A binder for this site on the HTH-type transcriptional activator HxlR had to cover a largely helical surface on which leucines and aromatic rings lay beside glutamates and polar backbone groups. The chemical problem was to bury the nonpolar parts without leaving the polar ones poorly partnered. All structures and binding outcomes here were predicted from models of the complex, not measured.

Target sequence: MELSDEQKEKFAAICSALSDEDDGLKREVLTHTGNRWSLSIIYALGTRGPLRHAELGRALAGVTQRMLTRTLRHLERDGLISRHDYQQKYPHPHVEYQLTPIGEGILLNMLPMWEWILSNAAAIRDSRERFGND

The starting design, an 84-residue minibinder: HSSSSSEENAAFAAEMKAIYEELAKQASPEQLEMIRMFADFISLYERLVKRAEQGDSSVKENLKRLRRFLRFLAEYFKQMVKSQ

Co-folded model of the target and the binder:
């Protein structure tokens, strides 16, 4: 099977357009998809909607407060989540986090990859077993 | 064709929920933990449908991706439960 002329041109344009800054950005954003806590936060906010810090702590089994706070700051910095302070509306501090359109996009664009991984899980496990026995 | 699209989205969500409920009746406790992913994505689908009903046309492609993924999960978990 051979790529179409349009596909080849599009692929070449993508490869030639990446600057060092764009490549660094690509790697950093993709890192969130492989980071246990970043992905868990994106997943929880995507599937449950807005959550408070304590609710996220309970949803993420094993996360420490320090790790949760650090991860939330990184996701907010990259625009994947937003932090909303409802201090004016409540008599006590009330902060919620929610997924931004960019963060939602990451979650939903990962679905084809998850489907592929699940479809190939047996083959991957078989390969690992063969390697360990050699 | 907004009325027709809304009915189709609601029908799909109801179909997926029915499949989840049948799987949950048959699943072992260990399998049920794994199947909660299916329920989680059904919930996301319903939230996106509500945004589409409120006029957010930007979710159209996301709904398409999510329908494809939910169909895949439904079959995946049916096989997992059947093989026990």
């Amino acid at each position: 099977m051979e790529l179409s002329d349009e596909q080849k041109e599009k692929f070449a344009a993508i490869c030639s357009a990446l600057s060092d800054e764009d490549d660094g950005l690509k790697r950093e954003v993709l890192t969130h998809t492989g980071n246990r806590w970043s992905l868990s936060i994106i997943y929880a906010l995507g599937t449950r909607g807005p959550l408070r810090h304590a609710e996220l702590g309970r949803a993420l089994a094993g996360v420490t407060q320090r790790m949760l706070t650090r991860t939330l700051r990184h996701l907010e910095r990259d625009g994947l989540i937003s932090r909303h302070d409802y201090q004016q509306k409540y008599p006590h501090p009330h902060v919620e986090y929610q997924l931004t359109p960019i963060g939602e996009g990451i979650l939903l664009n990962m679905l084809p990859m998850w489907e592929w991984i699940l479809s190939n899980a047996a083959a991957i496990r078989d390969s690992r077993e063969r390697f360990g026995n050699d | 064709h907004s009325s027709s699209s809304s009915e189709e989205n609601a029908a799909f969500a109801a179909e997926m929920k029915a499949i989840y409920e049948e799987l949950a009746k048959q699943a072992s406790p260990e399998q049920l933990e794994m199947i909660r992913m299916f329920a989680d994505f059904i919930s996301l689908y319903e939230r996106l449908v509500k945004r589409a009903e409120q006029g957010d046309s930007s979710v159209k492609e996301n709904l398409k991706r999510l329908r494809r993924f939910l169909r895949f999960l439904a079959e995946y978990f049916k096989q997992m439960v059947k093989s026990q």

The binder met the target with its second and third helices. Each variant was made from, and compared with, the best design so far, called the parent. All changes were in the binder.

The variant p.Arg65Tyr + p.Phe69Ala altered helix 3, where Arg65 had hydrogen-bonded to target Asn109 and Phe69 had rested against target Leu111, Trp114 and Glu115. It yielded a binder predicted to grip far less firmly than the parent. The model could not place it reliably, so its contacts were unknown. Losing a large ring from a nonpolar patch was a plausible cause, but the arginine's loss could also have contributed.

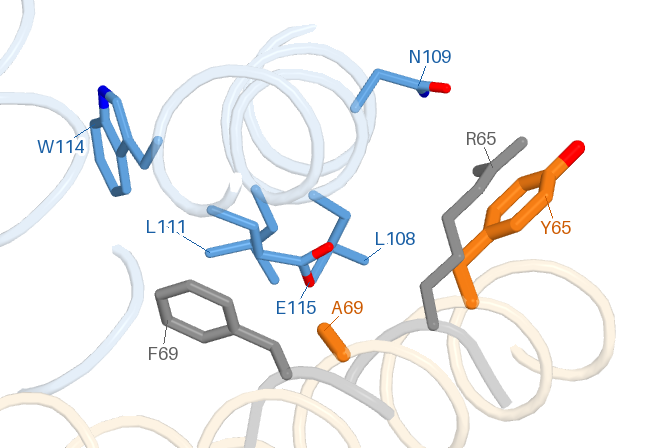
Changes p.Arg65Tyr + p.Phe69Ala near target Asn109, Leu111, Trp114 and Glu115, with old side chains gray, new ones orange and target residues blue. Throughout, dashed lines are the polar contacts of just the one model drawn; a bond that most other predictions lack is treated as absent in the text.

In helix 2, p.Arg47Lys replaced an arginine that hydrogen-bonded to the backbone of target Gly46. The predicted binding was about as strong as the parent's. Lysine made the same hydrogen bond, suggesting that another donor could do the job. The parent was retained.

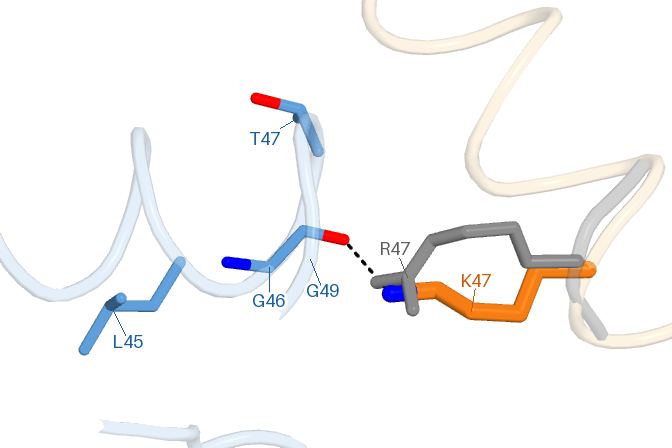
Change p.Arg47Lys beside target Gly46, Thr47 and Gly49.

The changes p.Phe69Leu + p.Phe72Pro removed the ring lying on target Leu111, Trp114 and Glu115 and its neighbor on target Glu115 and Leu118. Computed affinity decreased sharply, and no dependable binding arrangement emerged. Leucine offers less surface than phenylalanine and proline disrupts helices, so either change might have undermined this face of helix 3.

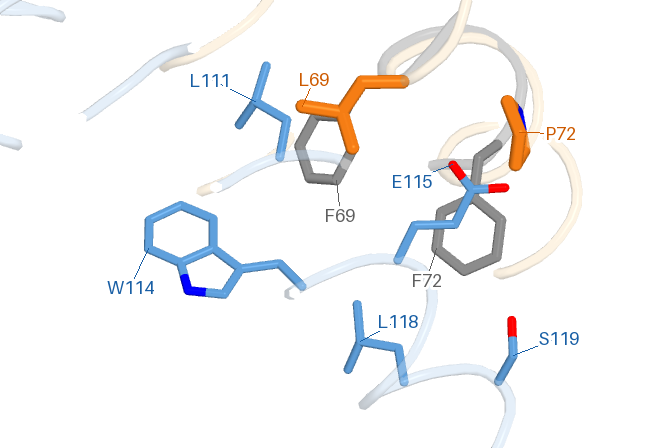
Changes p.Phe69Leu + p.Phe72Pro, overlaid on the parent's pose, near target Leu111, Trp114, Glu115 and Leu118.

In p.Met37Ile + p.Arg51Asn, both in helix 2, the methionine had only grazed target Tyr43, while the arginine had formed a salt bridge with target Glu104. Predicted binding strength seemed level with the parent's, which stayed in place. Ile37 also grazed Tyr43, Asn51 had no lasting partner, and binder Leu66 lost contact with target Leu108. The salt bridge appeared dispensable, perhaps because water competes well for exposed charges.

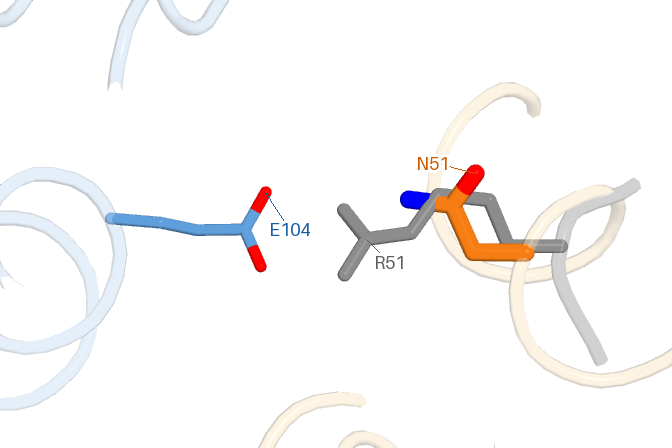
Change p.Arg51Asn near target Glu104.

The change p.Ile19Val shortened a helix 1 residue that made no regular contact with the target. With it applied, binding was expected to be maintained. Valine likewise stayed off the interface, and the change was not kept.

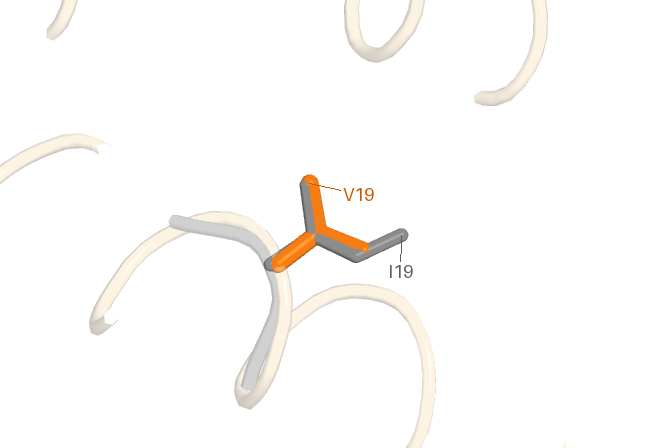
Change p.Ile19Val, with no target residue near enough to draw.

Leu44 of helix 2, lightly touching target Gly46, Glu104, Leu107 and Leu108, was the subject of p.Leu44Glu. Modelled binding deteriorated relative to the parent. The glutamate lay against Gly46, and binder Phe41 gained contact with target Thr47, but the new negative charge sat close to target Glu104. Repulsion, along with the cost of placing a carboxylate beside leucines, probably explained the loss.

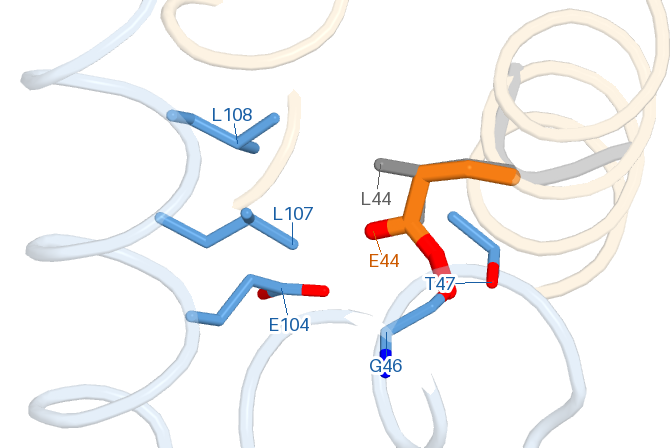
Change p.Leu44Glu among target Gly46, Glu104, Leu107 and Leu108.

The loop change p.Ser28Thr, at a position with no persistent target contact, gave a binder predicted to hold on about as firmly as the parent. Threonine found no partner either, and was not adopted.

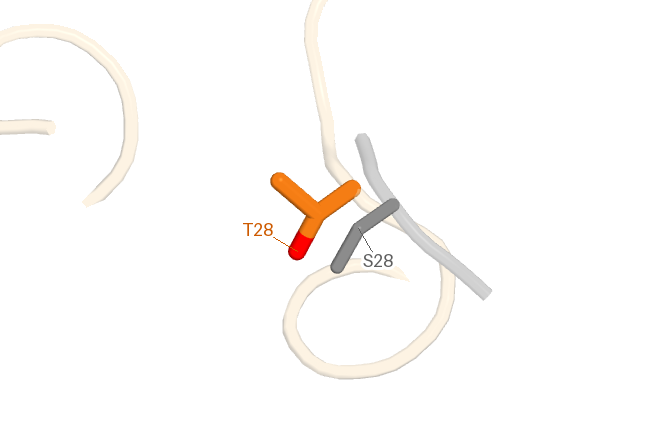
Change p.Ser28Thr, with no target residue within drawing range.

The variant p.Ile35Leu + p.Met37Phe altered helix 2 at Ile35, which was off the interface, and Met37, which brushed target Tyr43. Its predicted binding was stronger, and it became the parent. Leu35 remained uninvolved, whereas Phe37 settled against target Tyr43 and Trp114. A ring reaching aromatic surface that neither methionine nor isoleucine had engaged well was the likelier explanation, although the changes were not tested separately.

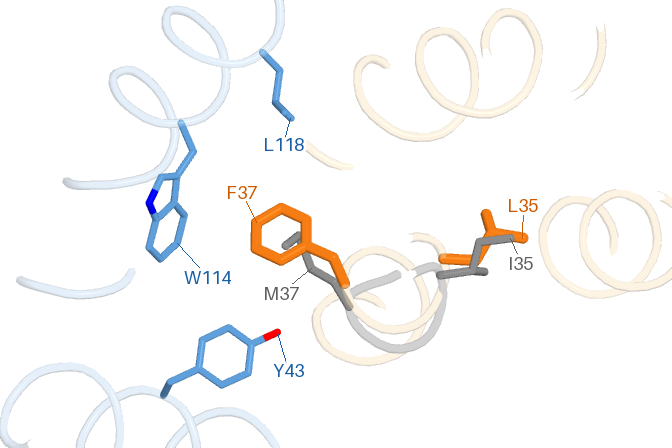
Changes p.Ile35Leu + p.Met37Phe, with target Tyr43, Trp114 and Leu118.

In this parent, Arg47 lay against target Gly49, and Leu73 of helix 3 just reached target Leu118. For p.Arg47Thr + p.Leu73Ile, computed affinity decreased. Thr47 made no lasting contact, and Ile73 still only skimmed Leu118. Binder Phe37 also lost target Trp114, and binder Phe69 lost target Glu115. Threonine may have been too short to reach, or either β-branched residue may have unsettled its helix.

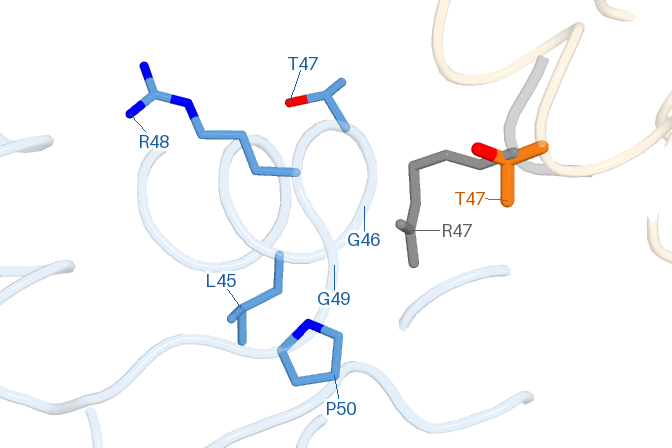
Change p.Arg47Thr near target Gly46, Arg48 and Gly49.

The change p.Arg51Lys exchanged the basic residue paired with target Glu104. Predicted binding strength was much the same, so the parent stood. Lysine preserved the salt bridge, while binder Leu66 slipped off target Leu108. Together with the asparagine variant, this suggested a tolerant position.

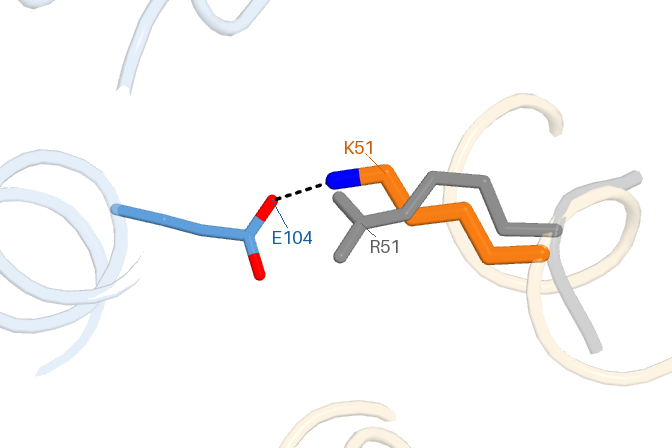
Change p.Arg51Lys near target Glu104.

With p.Leu44Phe, replacing a leucine that now rested on target Gly46, binding was predicted to be enhanced, and the variant became the parent. The ring spanned target Gly46, Thr47, Glu104, Leu107 and Leu108. It apparently filled a space that leucine had only partly occupied, without the charge that glutamate had brought.

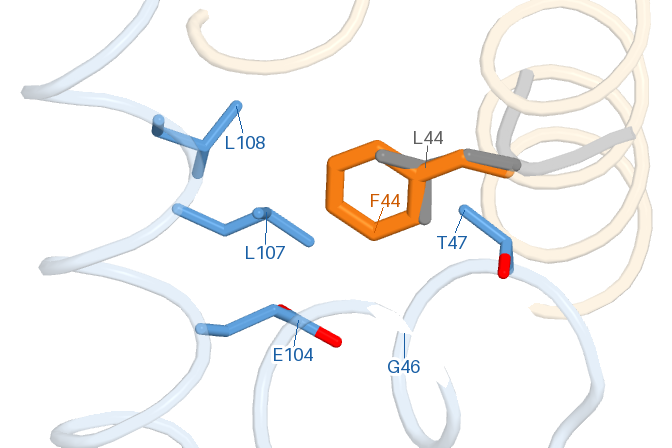
Change p.Leu44Phe among target Gly46, Thr47, Glu104, Leu107 and Leu108.

The variant p.Phe41Ile + p.Lys60Leu replaced a helix 2 ring lying on target Tyr43, Leu107, Leu111 and Trp114, and a helix 3 lysine that had no regular target partner. Modelled binding improved, and both changes were carried forward. Ile41 merely brushed Tyr43 and Trp114, and Leu60 stayed off the interface, so the contacts did not explain the gain. A smaller residue between binder Phe37 and Phe44 may have eased crowding, or Leu60 may have steadied the fold.

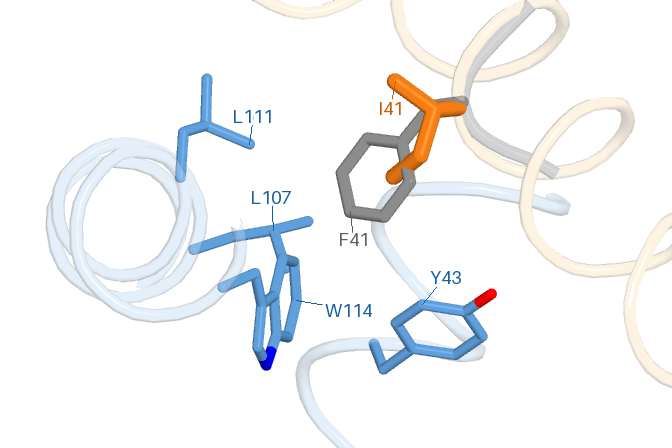
Change p.Phe41Ile near target Tyr43, Leu107, Leu111 and Trp114.

In p.Arg47Asn + p.Ala74Lys, the arginine had hydrogen-bonded to the target's Gly46 backbone and lain along target Arg48 and Gly49, while Ala74 of helix 3 was off the interface. The variant was predicted to grip about as firmly as the parent and was not kept. Asn47 retained the hydrogen bond alone, and Lys74 found no partner. As asparagine and lysine both made this bond and threonine did not, a well-placed donor seemed to matter more than charge.

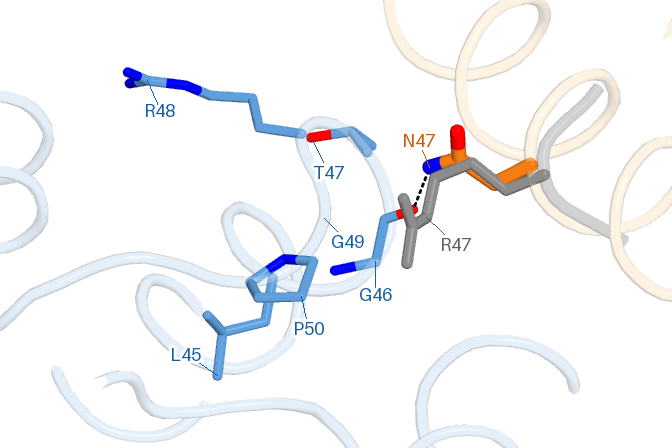
Change p.Arg47Asn beside target Gly46, Arg48 and Gly49.

The change p.Met34Glu put a charge at a helix 2 position without sustained target contact. Predicted binding was roughly as strong as before, and the parent remained. The glutamate also stayed clear of the target, which probably made its charge unimportant.

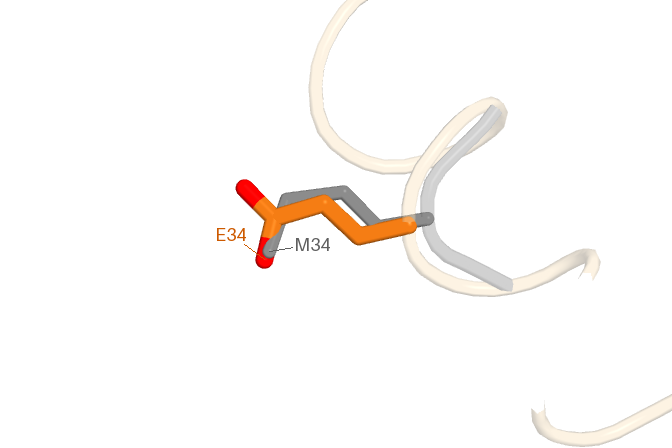
Change p.Met34Glu, with no target residue close enough to show.

The variant p.Ile41Trp + p.Asn62Met replaced the isoleucine grazing target Tyr43 and Trp114 and a helix 3 asparagine lying on target Leu108. Computed affinity fell steeply. Trp41 pressed against target Tyr43, Leu107 and Leu111, and Met62 still met Leu108, so lost contact was no explanation. An oversized residue at 41 would fit the earlier isoleucine result, but methionine's part could not be excluded.

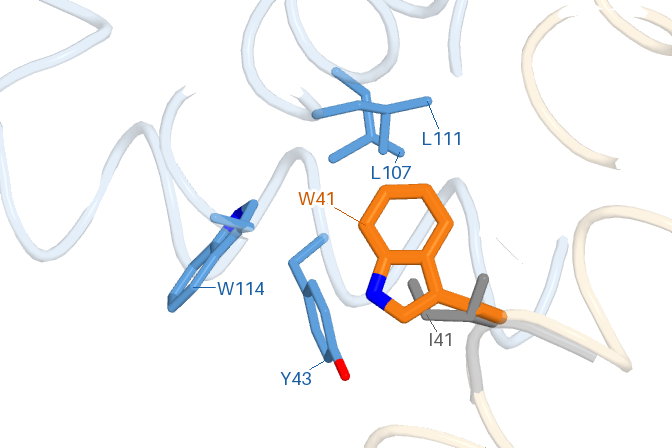
Change p.Ile41Trp near target Tyr43, Leu107, Leu111 and Trp114.

For p.Ser57Thr, at a helix 3 position away from the interface, predicted binding strength seemed level with the parent's. Threonine made no lasting target contact either, and was not carried forward.

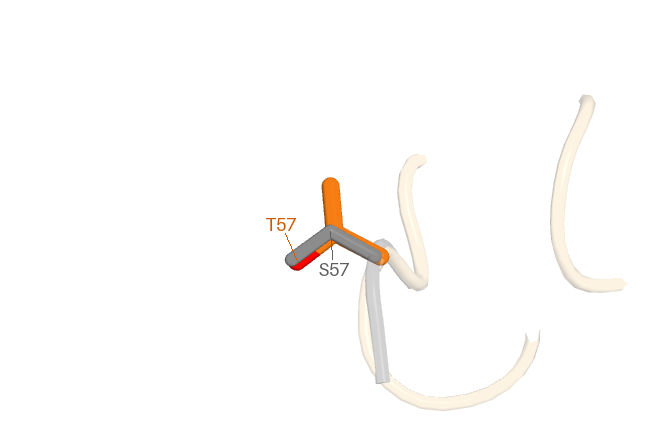
Change p.Ser57Thr, with no target residue near enough to include.

In helix 2, p.Asp40Glu + p.Phe44Glu lengthened an aspartate that hydrogen-bonded to target Tyr43 and lay against it and Thr47, and replaced the ring spanning target Gly46, Thr47, Glu104, Leu107 and Leu108. Binding was predicted to be greatly reduced, and the model found no reliable placement. Glutamate at 44 had already been unfavorable alone, making it a likely contributor, though the longer acid at 40 might also have disturbed the hydrogen bond.

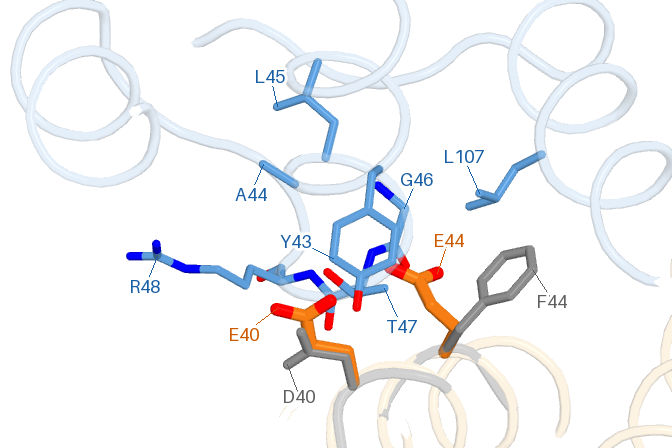
Changes p.Asp40Glu + p.Phe44Glu, overlaid on the parent's pose, near target Tyr43, Gly46, Thr47 and Leu107.

The best design overall carried p.Ile35Leu + p.Met37Phe + p.Phe41Ile + p.Leu44Phe + p.Lys60Leu. It was predicted to bind far better than the starting design, with a confidently modelled interface.

Final sequence: HSSSSSEENAAFAAEMKAIYEELAKQASPEQLEMLRFFADIISFYERLVKRAEQGDSSVLENLKRLRRFLRFLAEYFKQMVKSQ

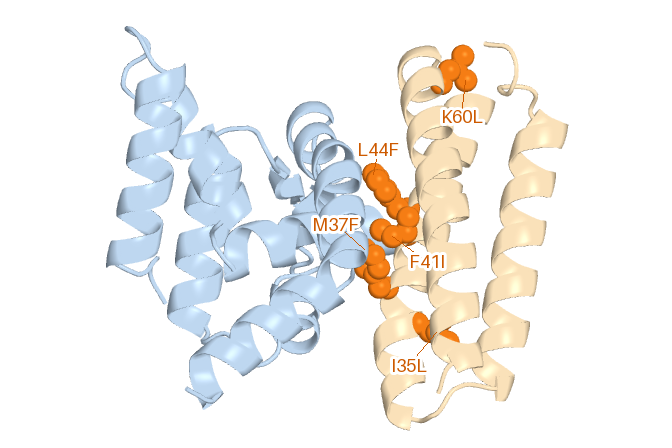
The final complex, with the target pale blue, the binder pale orange and side chains that differ from the start as orange spheres.

The predictions favored aromatic rings on the target's nonpolar surface. In helix 2, these were Phe44 between target Gly46 and Leu107/Leu108, the only gain traced to a single change, and Phe37 on target Tyr43 and Trp114. In helix 3, Phe69, Phe72 and Tyr76 covered the stretch from target Leu111 to Leu118, with Asn62 and Leu66 on target Leu108. Position 41 appeared to suit a modest nonpolar residue, though it was only changed in pairs.

Around this core, the favored design kept Asp40 hydrogen-bonded to target Tyr43, a donor at 47 for the target's Gly46 backbone, and Arg65 bonded to target Asn109 and the Leu108 backbone. The salt bridge from 51 to target Glu104 looked optional. The predictions argued most directly against an acid at 44 and, from paired changes, against shrinking Phe69, proline at 72, threonine at 47 and tryptophan at 41.